# Nanobody replacements against Bsl6731

The target is the Bsl6731 protein from Brevundimonas, or possibly one domain of it.

Target sequence: MSDALPDRLSVDPDSPFHNAELLARGVGIRFKGEEKTNVEEYCVSEGWVRLAVGNRVDRRGKALTVKLQGPVEPFIKGE

The site combines a stretch of helix, several strands and their neighbouring loops. The binder is a nanobody (VHH), whose three variable loops are CDR1, CDR2 and CDR3.

Starting design: QVQLQESGGGSVQAGGSLKLSCAASGRSFRHLTIGWFRQAPGQDREFVATINWDGNTLYADSVKGRFTISRDNAKNTGYLQMNSLKPEDTAVYYCAARYSLNSYSLGNASYWGQGTQVTVSS

Folding the sequences together gives this model.
Amino acid sequence: MSDALPDRLSVDPDSPFHNAELLARGVGIRFKGEEKTNVEEYCVSEGWVRLAVGNRVDRRGKALTVKLQGPVEPFIKGE
Amino acid sequence: QVQLQESGGGSVQAGGSLKLSCAASGRSFRHLTIGWFRQAPGQDREFVATINWDGNTLYADSVKGRFTISRDNAKNTGYLQMNSLKPEDTAVYYCAARYSLNSYSLGNASYWGQGTQVTVSS
């Protein structure tokens, strides 16, 4: 449990869910019980992650993502 | 509040090697995703390589097998080893970084260096 980690967090600086100070502390994600890389956004209450598709970007330079449903547990990694 | 400074650029003959460095200062380096882009005159900026804070890497097809990205968290520095250089590798090389949820994607990179020139002569 982490009261310091928000329900939803995005790496996209244009997102209202972006938090650079928190991201700088090293936030990891367990999805369906396994630690994931390539996570661009999560939401615990709605139960999803958005995963980057390789290094692909849209025409605005934002990472292309796919949304997967499942249990999400954010944590501070390296603590 | 992260500052990036590239070094190690220069001129070499085709087939030669260079090692670029990207020194970071300010906020924690340990949790940055770091990478390199390059831009030749009259061309768009091109992705080169990226490494996340767990060490996962991705390379552009044009450099795969010739370039190696790495990082040294104790020295707050990322590296790009460039081997078997070709004239078409001539460009200004930019270090870029962002904080992420341990992604190696550099879409929307927040921090950029000033660039270092690499020139490869035939």
């Amino acid at each position: 449990m982490s009261d310091a980690l928000p329900d939803r967090l995005s790496v996209d600086p244009d997102s209202p869910f972006h938090n650079a100070e928190l991201l700088a502390r090293g936030v990891g994600i367990r999805f369906k019980g396994e630690e994931k890389t390539n996570v661009e956004e999560y939401c615990v209450s709605e139960g999803w992650v958005r995963l980057a598709v390789g290094n692909r970007v849209d025409r605005r330079g934002k990472a292309l993502t796919v949304k997967l449903q499942g249990p999400v547990e954010p944590f501070i990694k390296g603590e | 509040q992260v500052q990036l400074q590239e070094s190690g650029g220069g001129s070499v003959q085709a087939g030669g090697s260079l090692k670029l460095s990207c020194a970071a200062s300010g906020r924690s380096f340990r949790h940055l995703t770091i990478g390199w882009f390059r831009q030749a005159p009259g061309q768009d900026r091109e992705f080169v390589a990226t490494i996340n804070w767990d060490g996962n890497t991705l390379y552009a097809d044009s450099v795969k097998g010739r370039f190696t990205i790495s990082r040294d968290n104790a020295k707050n520095t990322g590296y790009l080893q460039m081997n078997s250089l070709k004239p078409e590798d001539t460009a200004v090389y930019y270090c870029a970084a962002r904080y992420s949820l341990n992604s190696y994607s550099l879409g929307n990179a927040s921090y950029w260096g000033q660039g270092t020139q690499v020139t490869v002569s035939s």

Numbering runs sequentially along each chain rather than following an antibody scheme. Residues belong to the binder unless identified as the target's. All structures and binding changes here are computed, with nothing measured in the lab. Each candidate is made from and compared with the working design, the best one so far.

## Asn52Glu

Q: Which way does predicted affinity move with Asn52Glu?

A: Sharply downward. Asn52 in CDR2 only grazes target Thr37, and the glutamate version cannot be placed reliably on the target. A longer, charged side chain may be unwelcome here, but the light original contact does not explain so large a loss.

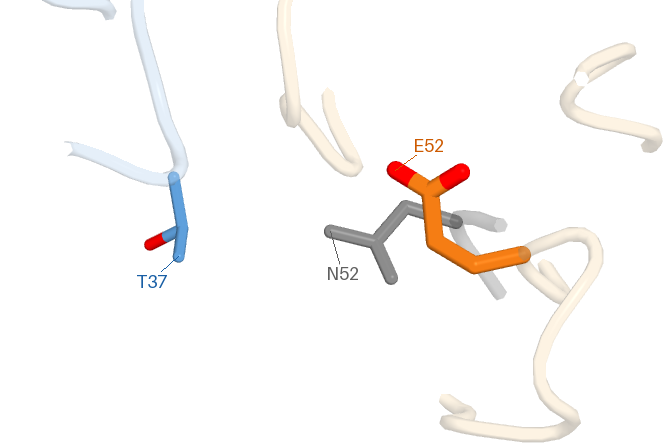
Asn52Glu beside target Thr37, with the old side chain in gray, the new one in orange and the target in blue. The close-ups each come from a single predicted structure, whose polar contacts are dashed; the discussion ignores those that don't recur across predictions.

## Ser28Tyr

Q: Would you expect Ser28Tyr to destabilise the complex?

A: No, predicted stability stays about the same. Ser28 in CDR1 just reaches target Ala24, while tyrosine rests against it. The extra contact brings no clear benefit, so serine stays.

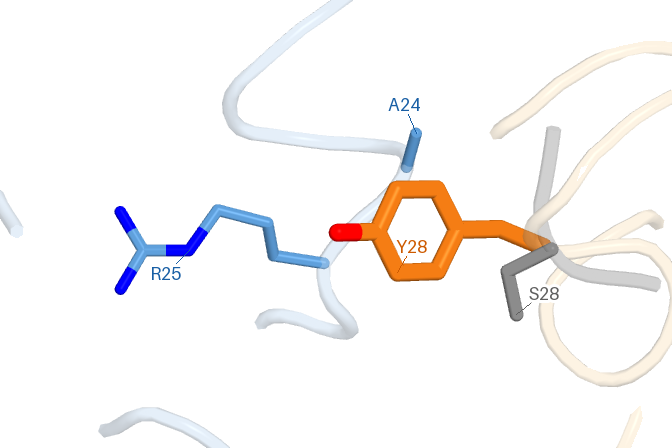
Ser28Tyr with target Ala24 and Arg25.

## Ser103Glu

Q: Is Ser103Glu neutral for predicted binding?

A: No, it is predicted to be very detrimental. Ser103 in CDR3 lies against target Asn38 and hydrogen-bonds to target Glu40. With glutamate, no dependable model of the complex emerges. Its length may crowd the site, and its charge could repel target Glu40.

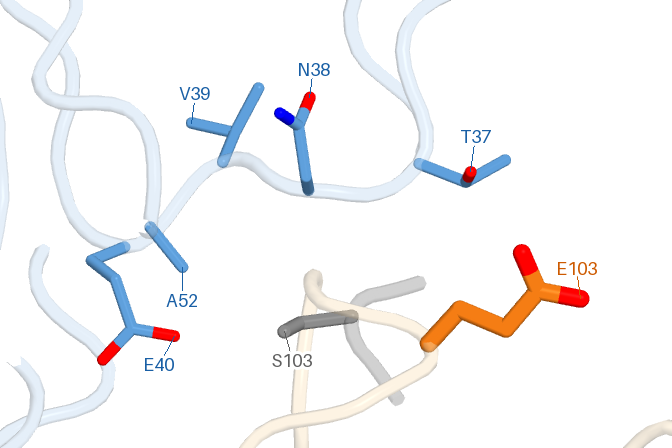
Ser103Glu with target Thr37, Asn38, Val39, Glu40 and Ala52.

## Ser100Ile

Q: Does the Ser100Ile candidate retain less predicted affinity than the working design?

A: Yes, far less in the model. Ser100 in CDR3 brushes target Val11, Leu23 and Val27. These hydrophobic neighbours might seem to suit isoleucine, yet the candidate finds no convincing placement. The loop may lack room for a branched side chain.

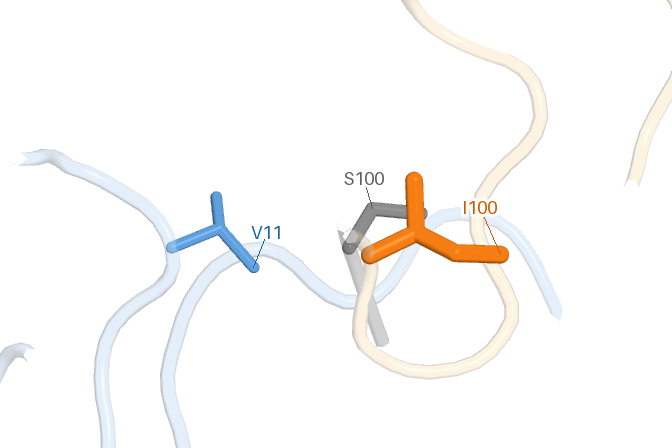
Ser100Ile beside target Val11.

## Ser100Asn/Leu106Met

Q: Consider Ser100Asn/Leu106Met. Does it raise, lower or preserve modelled binding?

A: It lowers modelled binding. Asn100 keeps serine's light contacts and adds another with target Glu40. Further along CDR3, Leu106 grazes target Asn55, whereas methionine has no consistent partner. Asn102 gains hydrogen bonds to target Glu35, Lys77 and the Lys36 backbone, and Asp54 is no longer near the like charge of target Glu35. These seemingly helpful changes leave the loss unexplained, and neither replacement can be blamed alone.

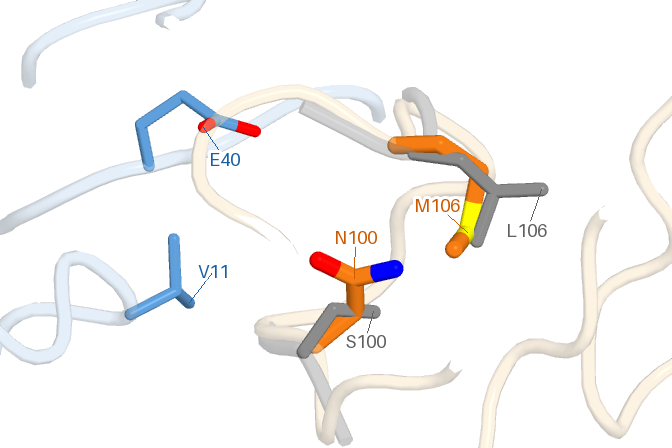
Ser100Asn/Leu106Met with target Val11 and Glu40.

## Tyr99Thr

Q: Is predicted binding preserved, improved or reduced following Tyr99Thr?

A: Reduced, by the prediction. Tyr99 in CDR3 covers Leu23 and Ala24 of the target helix. With threonine the binder's position is uncertain, plausibly because a short side chain cannot replace the ring's broad surface. The starting sequence remains the working design.

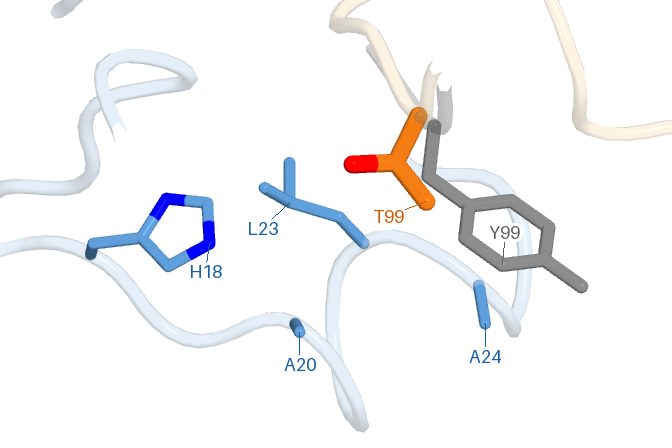
Tyr99Thr with target His18, Ala20, Leu23 and Ala24.

## Gly107Pro

Q: In which direction does Gly107Pro move computed affinity?

A: Computed affinity rises. Gly107 in CDR3 skims target Val57, Gly61 and Ala63, while proline settles against that alanine. Elsewhere, Ser105 hydrogen-bonds to the backbone of target Gly54, and Arg30 meets target Glu79 and bonds to its backbone, although Asn108 leaves target Lys62. Proline may help both by adding nonpolar surface and by stiffening the loop. It joins the working design.

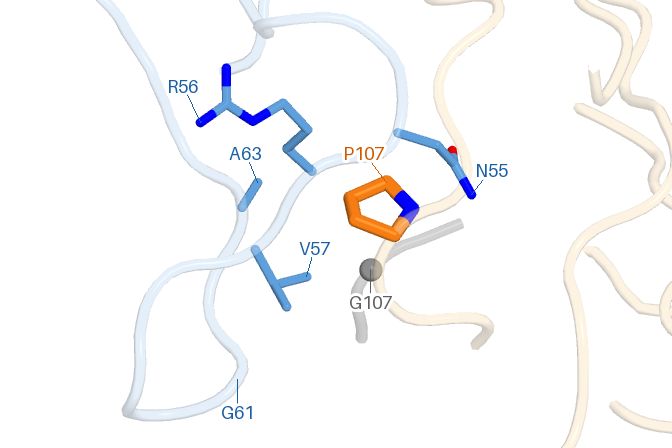
Gly107Pro with target Asn55, Arg56, Val57, Gly61 and Ala63.

## His31Val/Tyr104Val

Q: Would you expect His31Val/Tyr104Val to make the complex less stable?

A: No, the complex is predicted to be more stable. In CDR1, Val31 keeps histidine's contacts with target Ala24 and Gly26 but loses target Arg25. The hydrogen bond to the backbone of target Ala24 now comes from Ser28 instead of His31.

In CDR3, Val104 gives up tyrosine's packing against target Thr37 and Asn38 but keeps the backbone-to-backbone hydrogen bond with that threonine. Smaller side chains may let the loops seat better, though their separate contributions are unknown. Both replacements are carried forward.

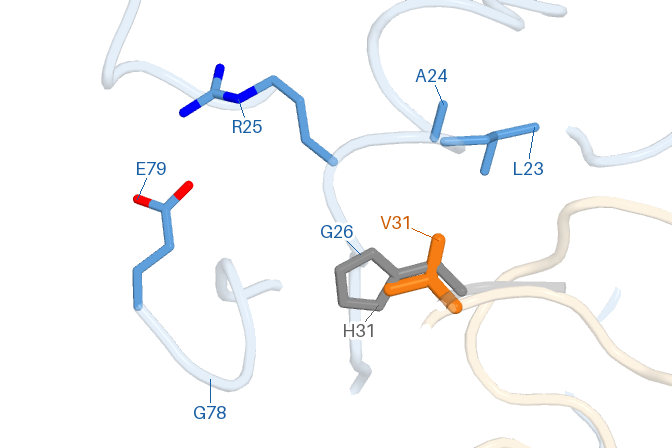
His31Val with target Leu23, Ala24, Arg25, Gly26, Gly78 and Glu79.

## Asp54Ile

Q: Is Asp54Ile a neutral change as far as modelled binding goes?

A: No, the modelled effect is detrimental. Asp54 in CDR2 forms a salt bridge with target Lys77 while sitting near the negative target Glu35. Isoleucine removes both charge interactions and simply leans on the lysine, as Asn102 gains a hydrogen bond to target Glu35. The salt bridge appears to outweigh the repulsion, and aspartate stays.

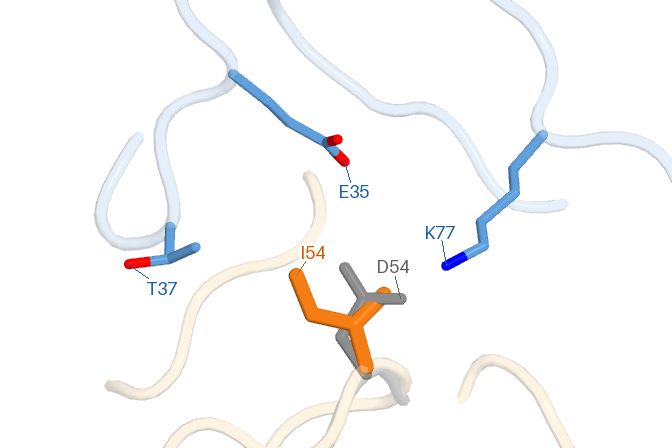
Asp54Ile with target Glu35, Thr37 and Lys77.

## Ser103Leu

Q: Does Ser103Leu leave less predicted affinity than the working design has?

A: Yes, much less is predicted. Leucine has no hydroxyl to reproduce serine's hydrogen bond with target Glu40, and no trustworthy arrangement of the complex results. Since leucine is uncharged, this position seems sensitive to size or hydrogen bonding, beyond any charge effect.

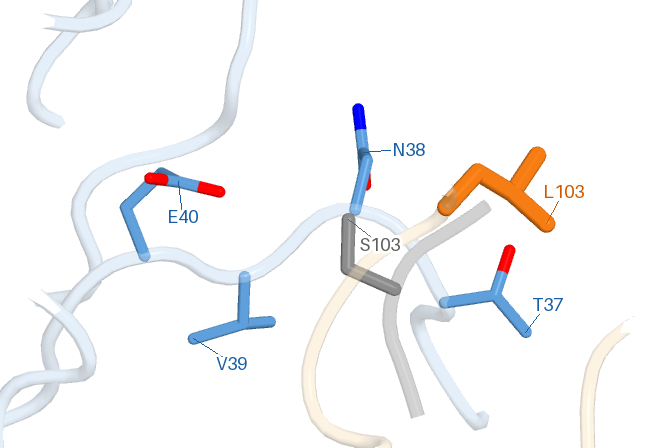
Ser103Leu with target Thr37, Asn38, Val39 and Glu40.

## Ser103Lys

Q: Consider Ser103Lys. Does it raise, lower or preserve predicted binding?

A: It lowers predicted binding greatly. Lysine could in principle turn serine's hydrogen bond with target Glu40 into a salt bridge, but the binder cannot be positioned with confidence. A complementary charge apparently does not make up for a long side chain here.

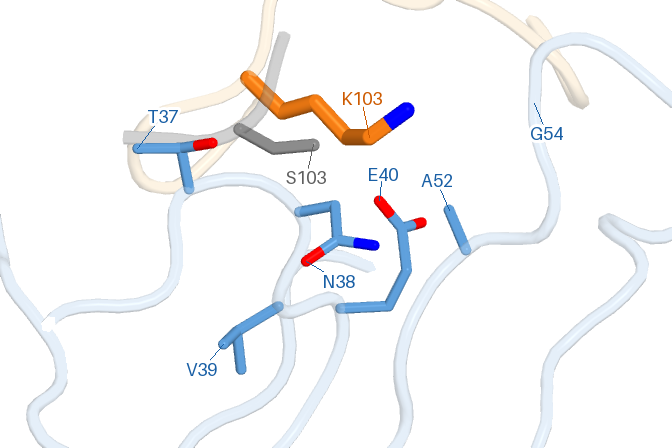
Ser103Lys with target Thr37 to Glu40, Ala52 and Gly54.

## Ser103Thr

Q: Is computed binding preserved, improved or reduced following Ser103Thr?

A: Improved, as computed. Threonine trades serine's hydrogen bond with target Glu40 for one to the backbone of target Val39, and nestles against target Asn38. Asn102 gains contact with target Lys77, while Ser105 loses its bond to target Gly54. Unlike glutamate, leucine and lysine, threonine stays compact and keeps a hydroxyl, which probably suits this strand edge. It enters the working design.

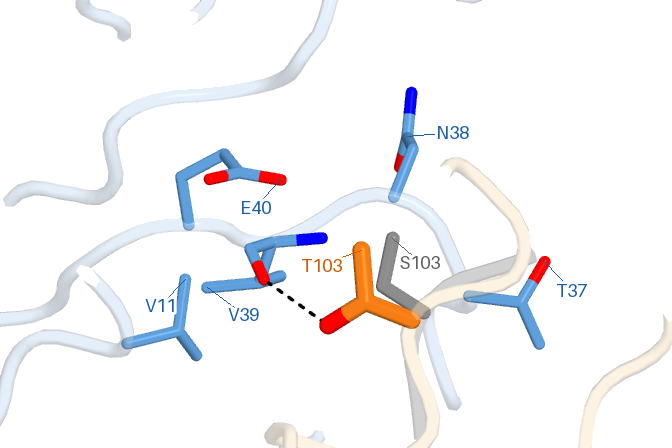
Ser103Thr with target Val11 and Thr37 to Glu40.

## Tyr99Trp

Q: Where does predicted affinity go with Tyr99Trp?

A: Downward, in the prediction. Tryptophan covers target Leu23 and Ala24 as tyrosine does, and Ser105 regains its bond to the backbone of target Gly54, so the contacts do not account for the decline. With threonine also losing, tyrosine may simply be the best-fitting shape of the three.

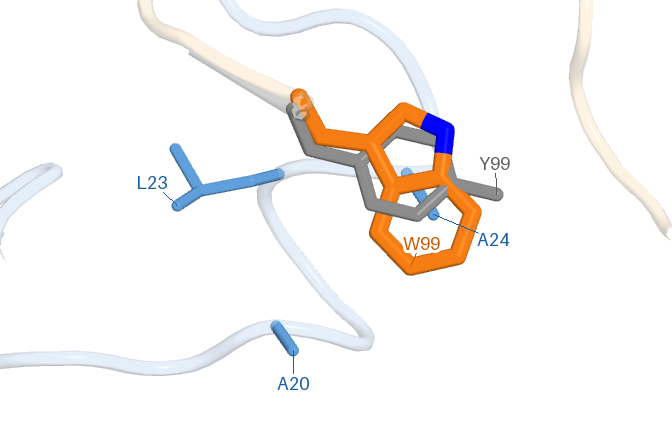
Tyr99Trp with target Ala20, Leu23 and Ala24.

## Leu101Phe

Q: Would you expect Leu101Phe to destabilise the complex?

A: Yes, the modelled complex is less stable. Leu101 in CDR3 occupies a hydrophobic pocket of target Val11, Leu23, Val27, Ile29, Val39 and Tyr42. Phenylalanine reaches these plus target Leu9, Ser10 and Glu40. However, Thr103 loses its bond to the backbone of target Val39 as it meets target Thr37, and Arg30 leaves target Glu79. The larger ring may fit only by displacing its neighbours, and leucine stays.

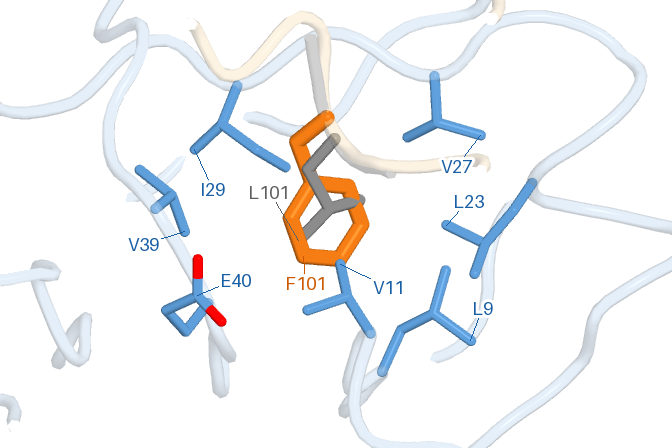
Leu101Phe among target Leu9, Val11, Leu23, Val27, Ile29, Val39 and Glu40.

## Arg30Ser

Q: Is Arg30Ser neutral for predicted binding?

A: Yes, the prediction is about unchanged. Arg30 in CDR1 lies against target Glu79, whereas serine makes no lasting contact, and Asn102 also parts from target Lys77. Both contacts seem dispensable. With nothing gained, the working design keeps arginine.

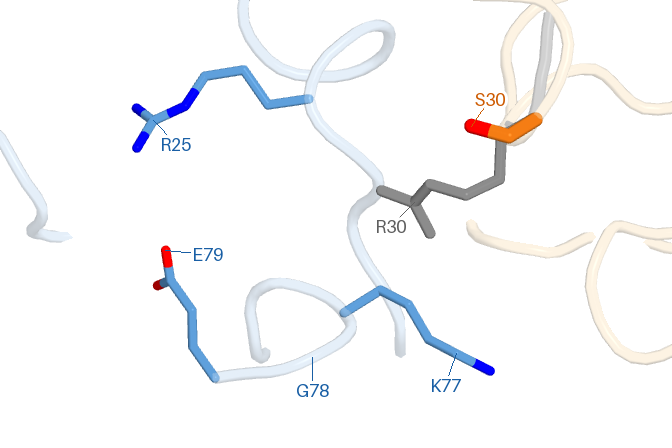
Arg30Ser with target Arg25, Lys77, Gly78 and Glu79.

## Ser105Arg

Q: Does the Ser105Arg candidate hold less computed affinity than the working design?

A: Yes, its computed affinity is far lower. Ser105 in CDR3 sits just within reach of target Glu40, Ala52, Gly54 and Asn55. Arginine presses on target Ala52 and Gly54 without forming a salt bridge. Thr103 loses its bond to target Val39, and Asn102 its contact with target Lys77, suggesting that the added bulk shifts the loop.

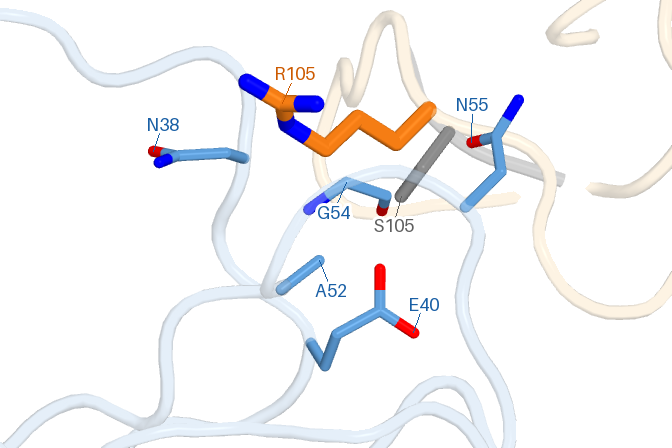
Ser105Arg with target Asn38, Glu40, Ala52, Gly54 and Asn55.

## Leu106His

Q: Consider Leu106His. Does it raise, lower or preserve modelled binding?

A: Modelled binding falls steeply. In the working design, the Leu106 backbone hydrogen-bonds to target Asn55. Histidine loses that bond and only brushes target Gly54 and Asn55. Arg30 also separates from target Glu79, and Asn102 from target Lys77. Leucine may hold the backbone in a shape that the polar ring cannot support.

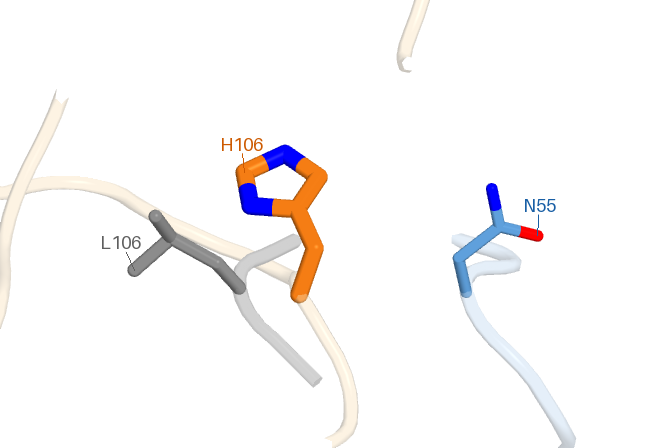
Leu106His beside target Asn55.

## Asn102Asp

Q: Is predicted binding preserved, improved or reduced after Asn102Asp?

A: It is predicted to be reduced. Aspartate keeps this CDR3 position's contact with target Lys77 and adds a salt bridge to it, while Arg30 loses target Glu79. The contacts offer no clear cause. One possibility is that another negative charge is costly near Asp54 and target Glu35.

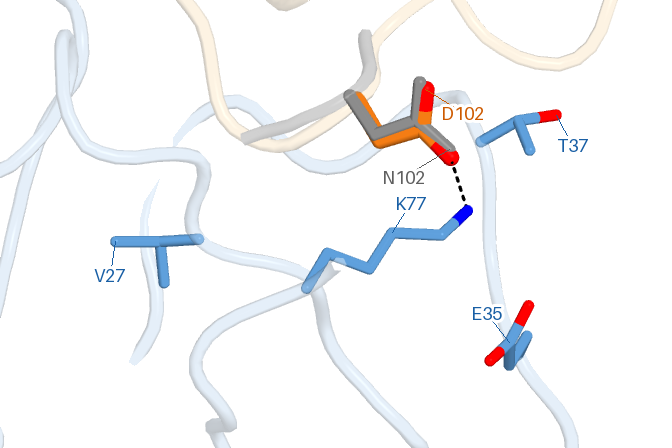
Asn102Asp with target Val27, Glu35, Thr37 and Lys77.

## Ser100Val

Q: Which way does predicted affinity move with Ser100Val?

A: A long way down, in the model. Like serine, valine only skims target Val11, Leu23 and Val27. Leu101 gains contact with target Glu41, and Asn102 loses target Lys77. These modest shifts hardly explain the drop, but together with the isoleucine result it suggests that the loop tolerates branching poorly here.

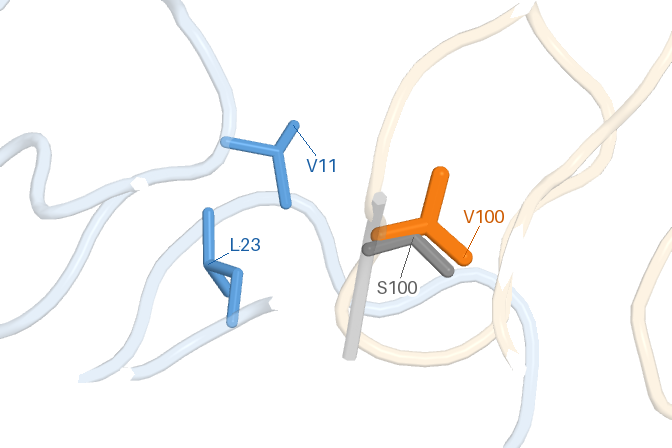
Ser100Val with target Val11 and Leu23.

## The final design

The best design overall is His31Val/Ser103Thr/Tyr104Val/Gly107Pro. It is predicted to bind far better than the start, with moderate confidence in the modelled interface.

Final sequence: QVQLQESGGGSVQAGGSLKLSCAASGRSFRVLTIGWFRQAPGQDREFVATINWDGNTLYADSVKGRFTISRDNAKNTGYLQMNSLKPEDTAVYYCAARYSLNTVSLPNASYWGQGTQVTVSS

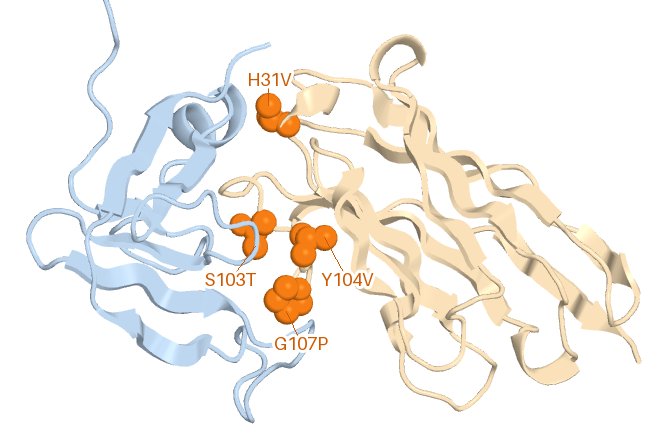
The whole final complex, with the target pale blue, the binder pale orange and side chains that differ from the start as orange spheres.

## What this target wants from a binder

The predictions favor an interface carried by CDR3. Leu101 fills the hydrophobic pocket, Tyr99 covers the target helix, and position 103 calls for a compact hydroxyl side chain, preferably threonine. Around them, the preferred residues are small serines at 100 and 105, neutral asparagine at 102, leucine at 106 and proline at 107. Valines at 31 and 104 are favored as a pair.

In CDR2, the predictions favor keeping Asp54 opposite target Lys77. Trp53 against target Gly26, Val27 and Lys77, framework Phe47 against target Asn55, and the Arg98 salt bridge to target Glu40 appear in both the starting and final models, but no candidate tests them.

The changes to avoid, on these predictions, are larger side chains at 100 and 105, long ones at 103, bulkier aromatics at 99 and 101, threonine at 99, histidine at 106, and new negative charges at 52 and 102. Extra contacts do not reliably help, and side chains that leave CDR3 seated along the target appear to fare best.